Substitutions in a minibinder against ribosomal protein mL53

The target is large ribosomal subunit protein mL53 from Hyloidea.

Target sequence: MAAAKGMNVVLKSVRSISVRLCPLRPNVQSTREFLEVINIKKIRTTNTNCKIDVDVRHDNSEPVVDILFGDGERLVIKSENVTCKEMLAKLSAVCSTKDQQAKEKK

Starting binder sequence: SKEEKEEYKELYDEIYEIVEENGDDLKKYKKKLKKLKNKIDEESAEELKDIVYDAAKELEEKGNEKYIERIYKLFELMYKVILLFPRLN

Predicted starting complex, target first:
């Protein structure tokens, strides 16, 4: 929760977010933190149609954050060595770009 | 909604069963869970999530392979609780 205080993430252009992780694998804390942040009420209310899923694995696979946008584009983050702040910053940047592009098409 | 509150109660019960089965290893978490029984709101759900995380980490730190399946189940339940946060009033 502390990592989210400085981030304004708007999910308007996001259709779904899928998080996959193995809880006992090392280096999954940032992925867990990302999921917790993106699922807070402040952020979820920016798009109530955005589906957020978690796939808890037992096969020792690396963590993955998979973001599908409304325009069909995907952002796939192999999150093992990426901080929660870095993931939020990347998501926010892509969302801002797509939100601006949507305004310009009109 | 009523369906989401019933899902939360089921998650709480599953979590409580796992904690109870682990006896003295998780005794302090059993007490914390009792205080949250029948409290169905976002603040209580966040506290439940923290309790489950701490319980799973405590079992993980003990390093006994007999706990592995229980640790995975606790994490699964924790994530299901997290996904309910915005749907609990």
């Amino acid at each position: 929760m502390a990592a989210a205080k400085g981030m304004n993430v708007v999910l308007k252009s996001v259709r779904s977010i899928s998080v996959r992780l193995c809880p006992l694998r090392p280096n999954v804390q940032s992925t867990r933190e990302f999921l917790e942040v993106i699922n807070i009420k402040k952020i979820r209310t920016t798009n109530t149609n955005c589906k957020i899923d978690v796939d808890v694995r037992h096969d020792n696979s690396e963590p993955v954050v998979d973001i599908l946008f409304g325009d069909g584009e995907r952002l796939v983050i192999k999150s093992e060595n990426v901080t929660c702040k870095e993931m939020l910053a990347k998501l926010s940047a892509v969302c801002s770009t797509k939100d601006q592009q949507a305004k310009e098409k009109k | 909604s009523k369906e989401e509150k019933e899902e939360y109660k089921e998650l709480y019960d599953e979590i409580y069963e796992i904690v109870e089965e682990n006896g003295d290893d998780l005794k302090k978490y059993k007490k914390k869970l009792k205080k949250l029984k029948n409290k169905i709101d976002e603040e209580s759900a966040e506290e439940l999530k923290d309790i489950v995380y701490d319980a799973a980490k405590e079992l993980e730190e003990k390093g006994n392979e007999k706990y592995i399946e229980r640790i995975y189940k606790l994490f699964e339940l924790m994530y299901k609780v997290i996904l309910l946060f915005p749907r609990l009033n």

All structures and binding changes here come from a computational model that predicts and assesses interfaces, and none is measured.

The first mutant combines E46Q, I51L and F85N, and its predicted affinity for the target improves. Binder position 46, in helix 3, only grazes target M1 before and after, and loop position 85 does the same with target N39. Position 51 has no lasting contact. Target L24 trades its packing against binder Y72 for binder F75, but the contacts do not clearly explain the gain. All three substitutions are kept, and this mutant becomes the baseline, the best design so far.

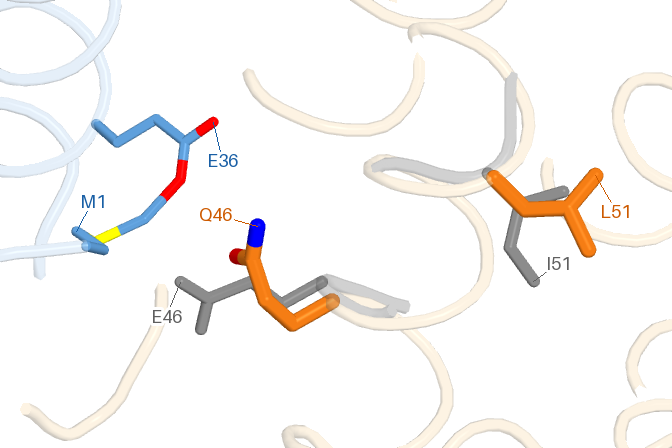
E46Q and I51L near target M1 and E36, with the old binder laid onto the new pose, old side chains in gray, new ones in orange and target residues in blue. Throughout, dashed lines are the polar contacts of just the one model drawn; only those that persist from model to model count as bonds in the text.

With Y72N, binding is predicted to be worse than the baseline's. The binder's tyrosine, in helix 4, lies against target R57 and H58, whereas asparagine only brushes target L24 and H58. A short amide probably cannot cover the surface that the aromatic ring does. Y72 stays.

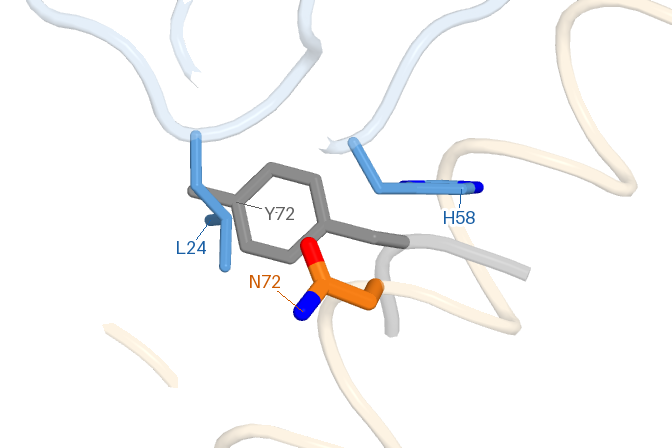
Y72N beside target L24 and H58, with the old binder laid onto the new pose.

The K57H, F75Y, I82D mutant has a far looser predicted grip on the target. The model cannot place it reliably, so only the old contacts offer clues. Binder K57 skims target L24, binder F75 rests on target P23 and L24, and binder I82 lies against target E36 while making a backbone hydrogen bond to target N39. Aspartate at 82 could be repelled by that glutamate, and a hydroxyl at 75 may be hard to bury, but neither effect is isolated. The baseline stands.

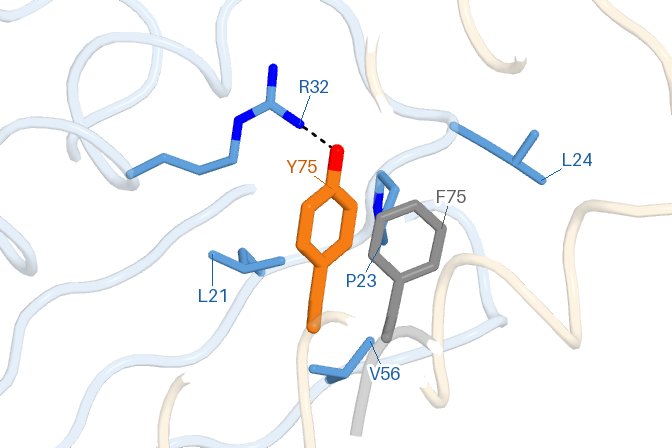
F75Y among target L21, P23, L24, R32 and V56.

Together, D50H, Y72S and N89H push predicted binding sharply downward, leaving no dependable pose. In the baseline, binder D50 has no steady partner and binder N89 just reaches target I40. Removing the ring that covers target R57 and H58 is a likely contributor, in line with Y72N, although the other substitutions may add to the loss. None is kept.

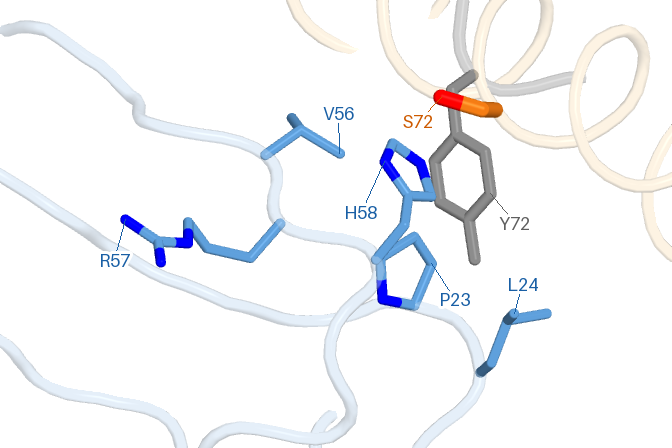
Y72S with target P23, L24, V56, R57 and H58.

In the I71V mutant, the binder's modelled hold on the target is essentially unchanged. Both side chains sit in helix 4 at the fringe of target L24, so the missing methyl group probably matters little. Contacts appear elsewhere, from binder I68 and Y72 to target L24 and from binder P86 to target N39, without a net benefit. The baseline keeps I71.

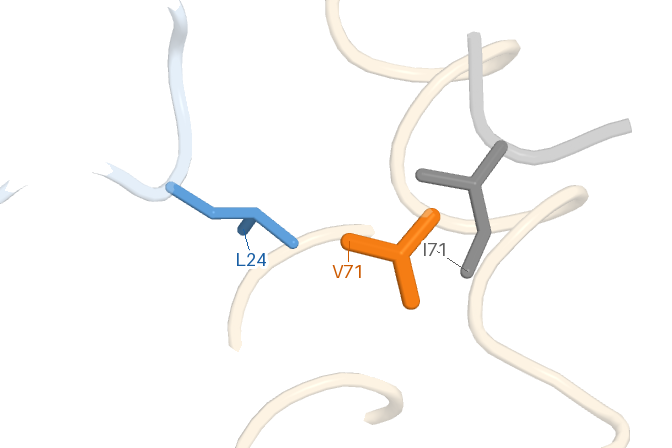
I71V next to target L24.

After Q46L, Y53M and L83H, predicted affinity is greatly reduced, and the complex has no trustworthy arrangement. Binder Q46 is peripheral, but binder Y53 hydrogen-bonds to the backbone of target P23 and leans on target R32, while binder L83 sits on the target strand at I52, D53 and V54. Methionine cannot supply the tyrosine's hydroxyl, and histidine brings polarity to a largely nonpolar patch. Either could contribute, and the mutant is dropped.

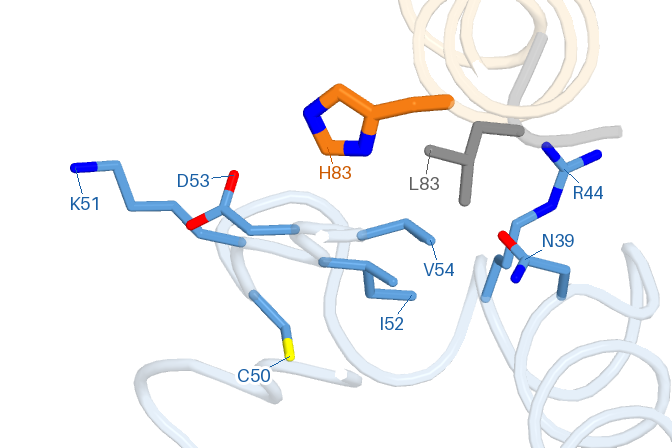
L83H with target N39, R44 and the stretch from C50 to V54.

With A56W, E60M and E76T, computed binding is worse than the baseline's. In helix 3, the new tryptophan reaches target P23 where alanine only grazed target L24, and methionine preserves the contact of position 60 with that leucine. In helix 4, threonine loses most of the glutamate's packing against target V56. Binder F75 also moves from target L24 to target L21 and V56. Crowding at 56 or lost reach at 76 could explain the decline, and the baseline is retained.

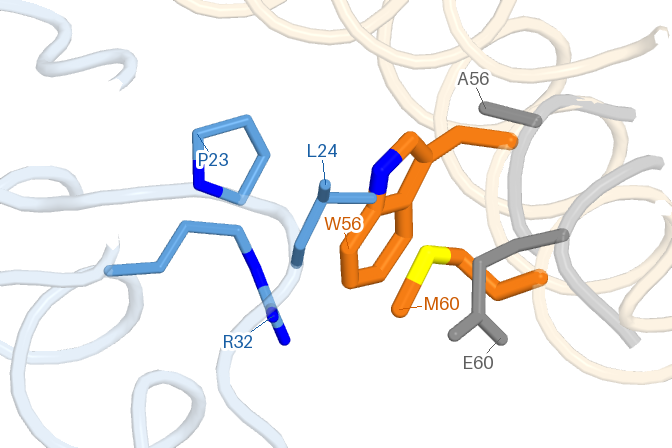
E60M and A56W near target P23, L24 and R32, with the old binder laid onto the new pose.

The mutant with E60M alone is predicted to grip about as tightly as the baseline. Methionine lies against target L24 as glutamate does, suggesting that this contact does not need a charge. The result also points to A56W, E76T or their combination with E60M as the source of the previous loss. E60 stays.

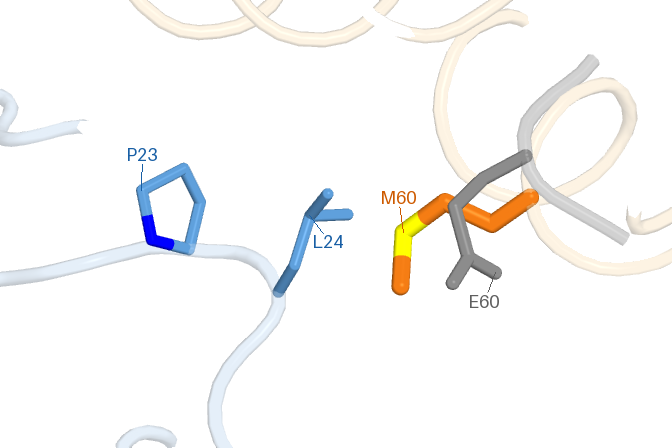
E60M beside target P23 and L24, with the old binder laid onto the new pose.

Combining D50E, E60N and N85R pushes expected binding downward. The longer acid at binder position 50 gains a salt bridge to target R32, while position 60 still meets target L24 and position 85 still only brushes target N39. These contacts do not explain the loss, but they show that a new salt bridge does not guarantee a better prediction. The substitutions are discarded.

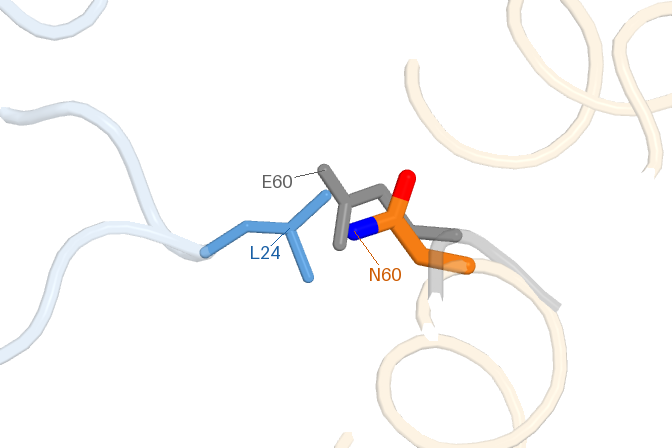
E60N next to target L24.

In the A56Y mutant, the binder's predicted hold is much weaker, and no reliable pose emerges. The binder's alanine sits just within reach of target L24, where a rigid ring may disturb the fit of helix 3. Size alone is not the whole explanation, since the mutant containing the larger A56W keeps a pose and loses less, albeit with two accompanying substitutions. A56 is retained.

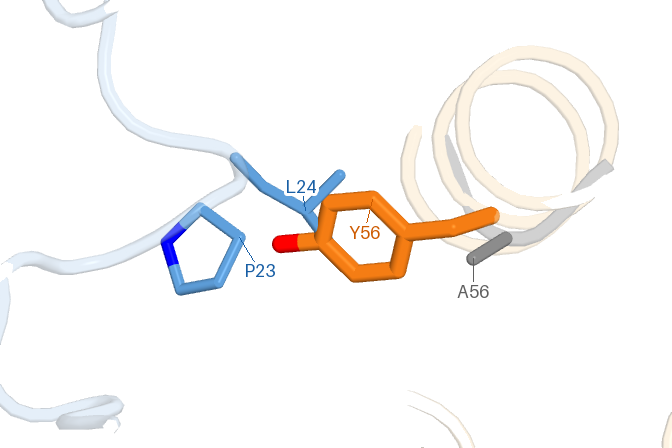
A56Y near target P23 and L24, with the mutant laid onto the baseline's pose.

Computed affinity after F75M, E76W and L83F falls steeply, and the binder's placement becomes uncertain. All three original residues belong to the contact face of helix 4, meeting target P23 and L24, target V56, and target I52 through V54, respectively. The replacements are all hydrophobic, so shape plausibly matters here as well as nonpolar character, though no single substitution can be blamed. The baseline is unchanged.

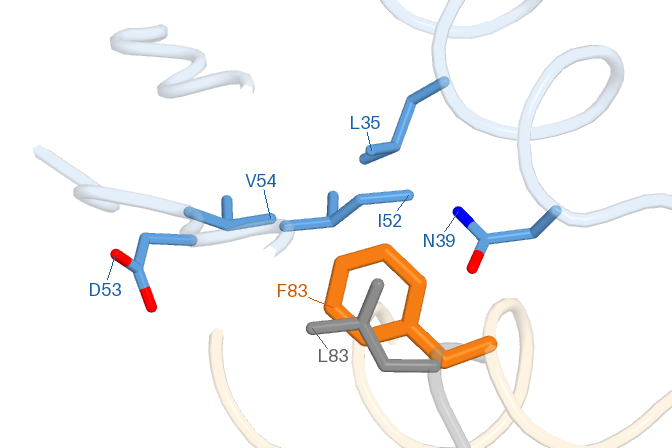
L83F among target L35, N39, I52, D53 and V54.

With N85Q, R87V and L88D in the binder's terminal loop, modelled binding is worse than the baseline's. Position 85 remains marginal to target N39, and position 87 keeps its backbone-to-backbone hydrogen bond with target K41. Position 88 swaps packing against that lysine for a salt bridge. An ion pair that competes with water may not repay the loss of leucine packing, and removing the arginine may also cost something. None is carried forward.

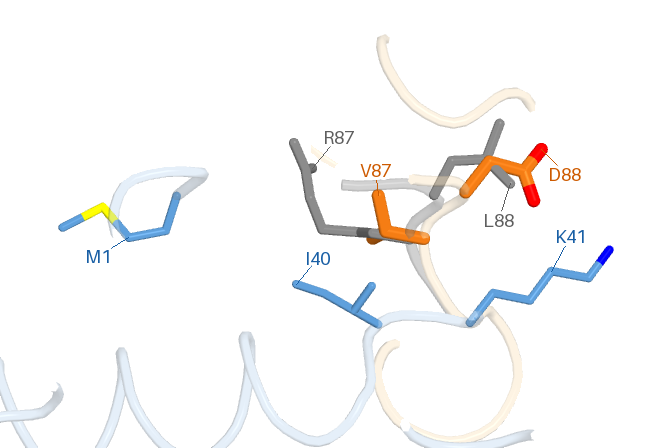
R87V and L88D with target M1, I40 and K41.

The Y53V, Y72S, Y79Q mutant's predicted grip is far looser, with no credible pose. It removes the binder tyrosines that meet target P23 and R32 (Y53), target R57 and H58 (Y72), and target L35, V54 and V56 (Y79). Smaller side chains presumably leave much of this surface uncovered, although each ring's share cannot be separated. The tyrosines stay.

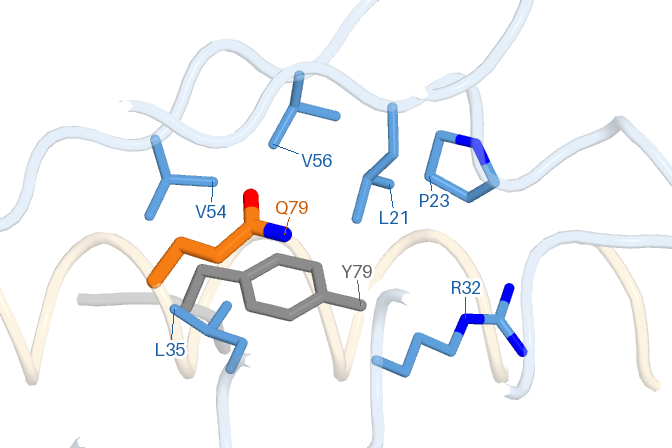
Y79Q among target L21, P23, R32, L35, V54 and V56.

On its own, K57E pushes predicted binding strongly upward. The lysine in binder helix 3 hardly reaches target L24, whereas glutamate forms a hydrogen bond to target Q29 and a salt bridge to target R32. Reversing the charge probably turns an unfavorable neighbor of that arginine into a partner. The pose also shifts: binder Y53 moves from target R32 to target E36, binder E69 gains a hydrogen bond to target H58, and binder L83 leaves target I52 and V54. The benefit may therefore extend beyond the new ion pair. This mutant becomes the baseline.

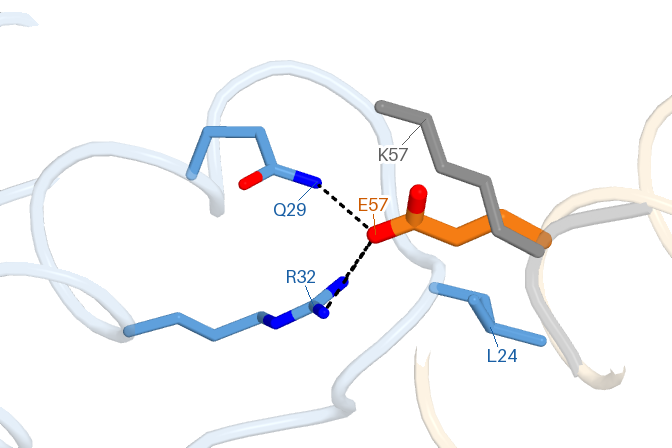
K57E with target L24, Q29 and R32, the old binder laid onto the new pose.

In the E57M, L83G, N89Q mutant, the expected hold on the target is much weaker, and the model settles on no reliable pose. Methionine cannot keep the salt bridge to target R32. Glycine removes the side chain now resting on target L35, E36 and N39, and may loosen the end of helix 4. Glutamine could disturb the hydrogen bonds that binder N89 makes with target N39 and R44. Any of these may contribute, and the K57E baseline stands.

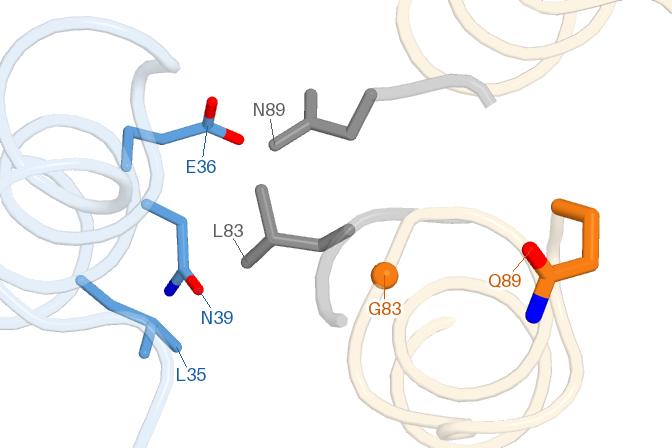
N89Q and L83G near target L35, E36 and N39, with the mutant laid onto the baseline's pose.

Predicted affinity after E6K, I15F and K34E improves. These positions lie in binder helices 1 and 2, and none has a lasting target contact before or after. The pose shifts nonetheless: binder Y53 leaves target E36 for target P23 and R32, binder A56 settles against target L24, and binder E42 loses its salt bridge to target K41. An indirect effect on helix packing or overall charge is possible, but the contacts do not identify a cause. All three substitutions enter the baseline.

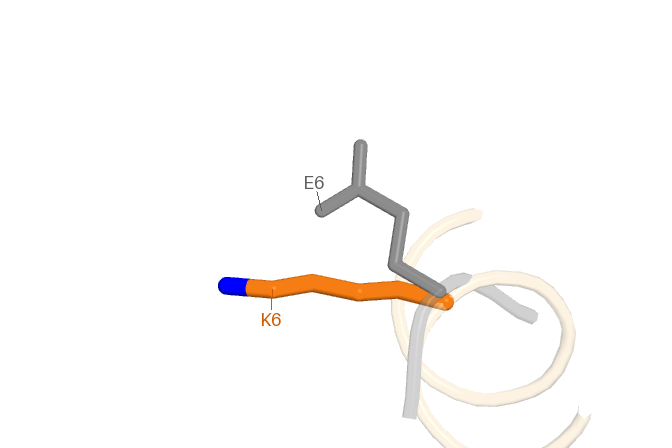
E6K with the old binder laid onto the new pose and no target residue close enough to draw.

With Y53F, F75E and Y79F, computed binding is far worse than the baseline's. Binder F53 keeps target R32 but loses target P23, while binder F79 retains the tyrosine's partners and adds target L21 and R32. Binder E75 still touches target P23 and gains a salt bridge to target R32, but gives up target L24 and V56. As the pose shifts, binder A56, I82 and R87 lose interactions with target L24, N39 and E36, respectively. Placing a charge in a nonpolar patch is a plausible cause, though the two lost hydroxyls may matter too. The mutant is not kept.

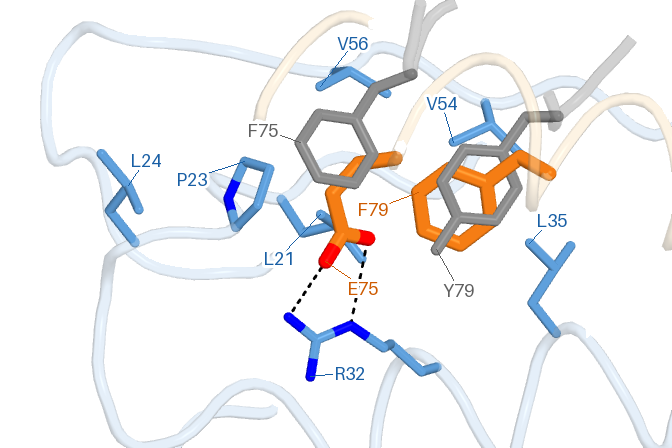
Y79F and F75E among target L21, P23, L24, R32, L35, V54 and V56.

The best design overall carries E6K, I15F, K34E, E46Q, I51L, K57E and F85N. It is predicted to bind far better than the starting binder, and its interface is modelled with confidence.

Final binder sequence: SKEEKKEYKELYDEFYEIVEENGDDLKKYKKKLEKLKNKIDEESAQELKDLVYDAAEELEEKGNEKYIERIYKLFELMYKVILLNPRLN

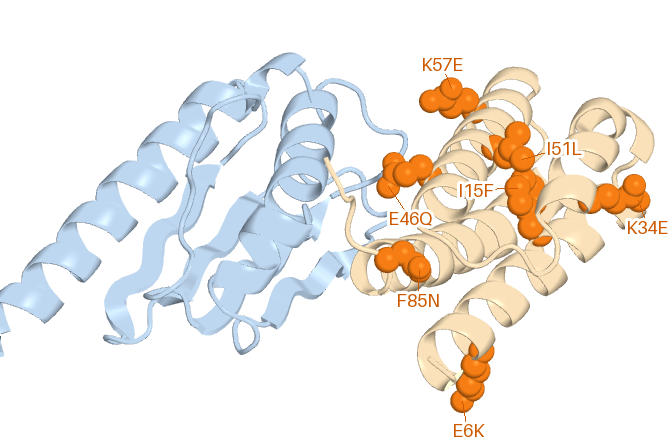
The whole final complex, with the target in pale blue, the binder in pale orange and side chains that differ from the start as orange spheres.

Against mL53, the predictions favor an aromatic and aliphatic face on binder helix 4. Binder Y72 spans target P23, L24 and V56 through H58, binder F75 covers target P23, L24 and V56, binder Y79 meets target L35, V54 and V56, and binder L83 rests on target I52 and D53. From helix 3, binder Y53 lies against target P23 and R32, and the small A56 fits beside target L24. Single substitutions support tyrosine at 72 and alanine at 56, while the evidence for the others comes from combined changes. Methionine at binder position 60 and valine at 71 are tolerated without benefit.

Around this core, the predictions favor glutamate over lysine at binder position 57, the clearest single gain, although its bonds to target Q29 and R32 are not among the main contacts of the final pose. There, binder K49 and R87 pair with target E36, binder E69 hydrogen-bonds to target H58, and the backbone of the binder's terminal loop bonds to target N39 and K41. The predictions argue against shrinking the interface tyrosines, putting a large ring at 56 and, less certainly, placing acids at 75 or 82 or giving up nonpolar packing to gain a salt bridge.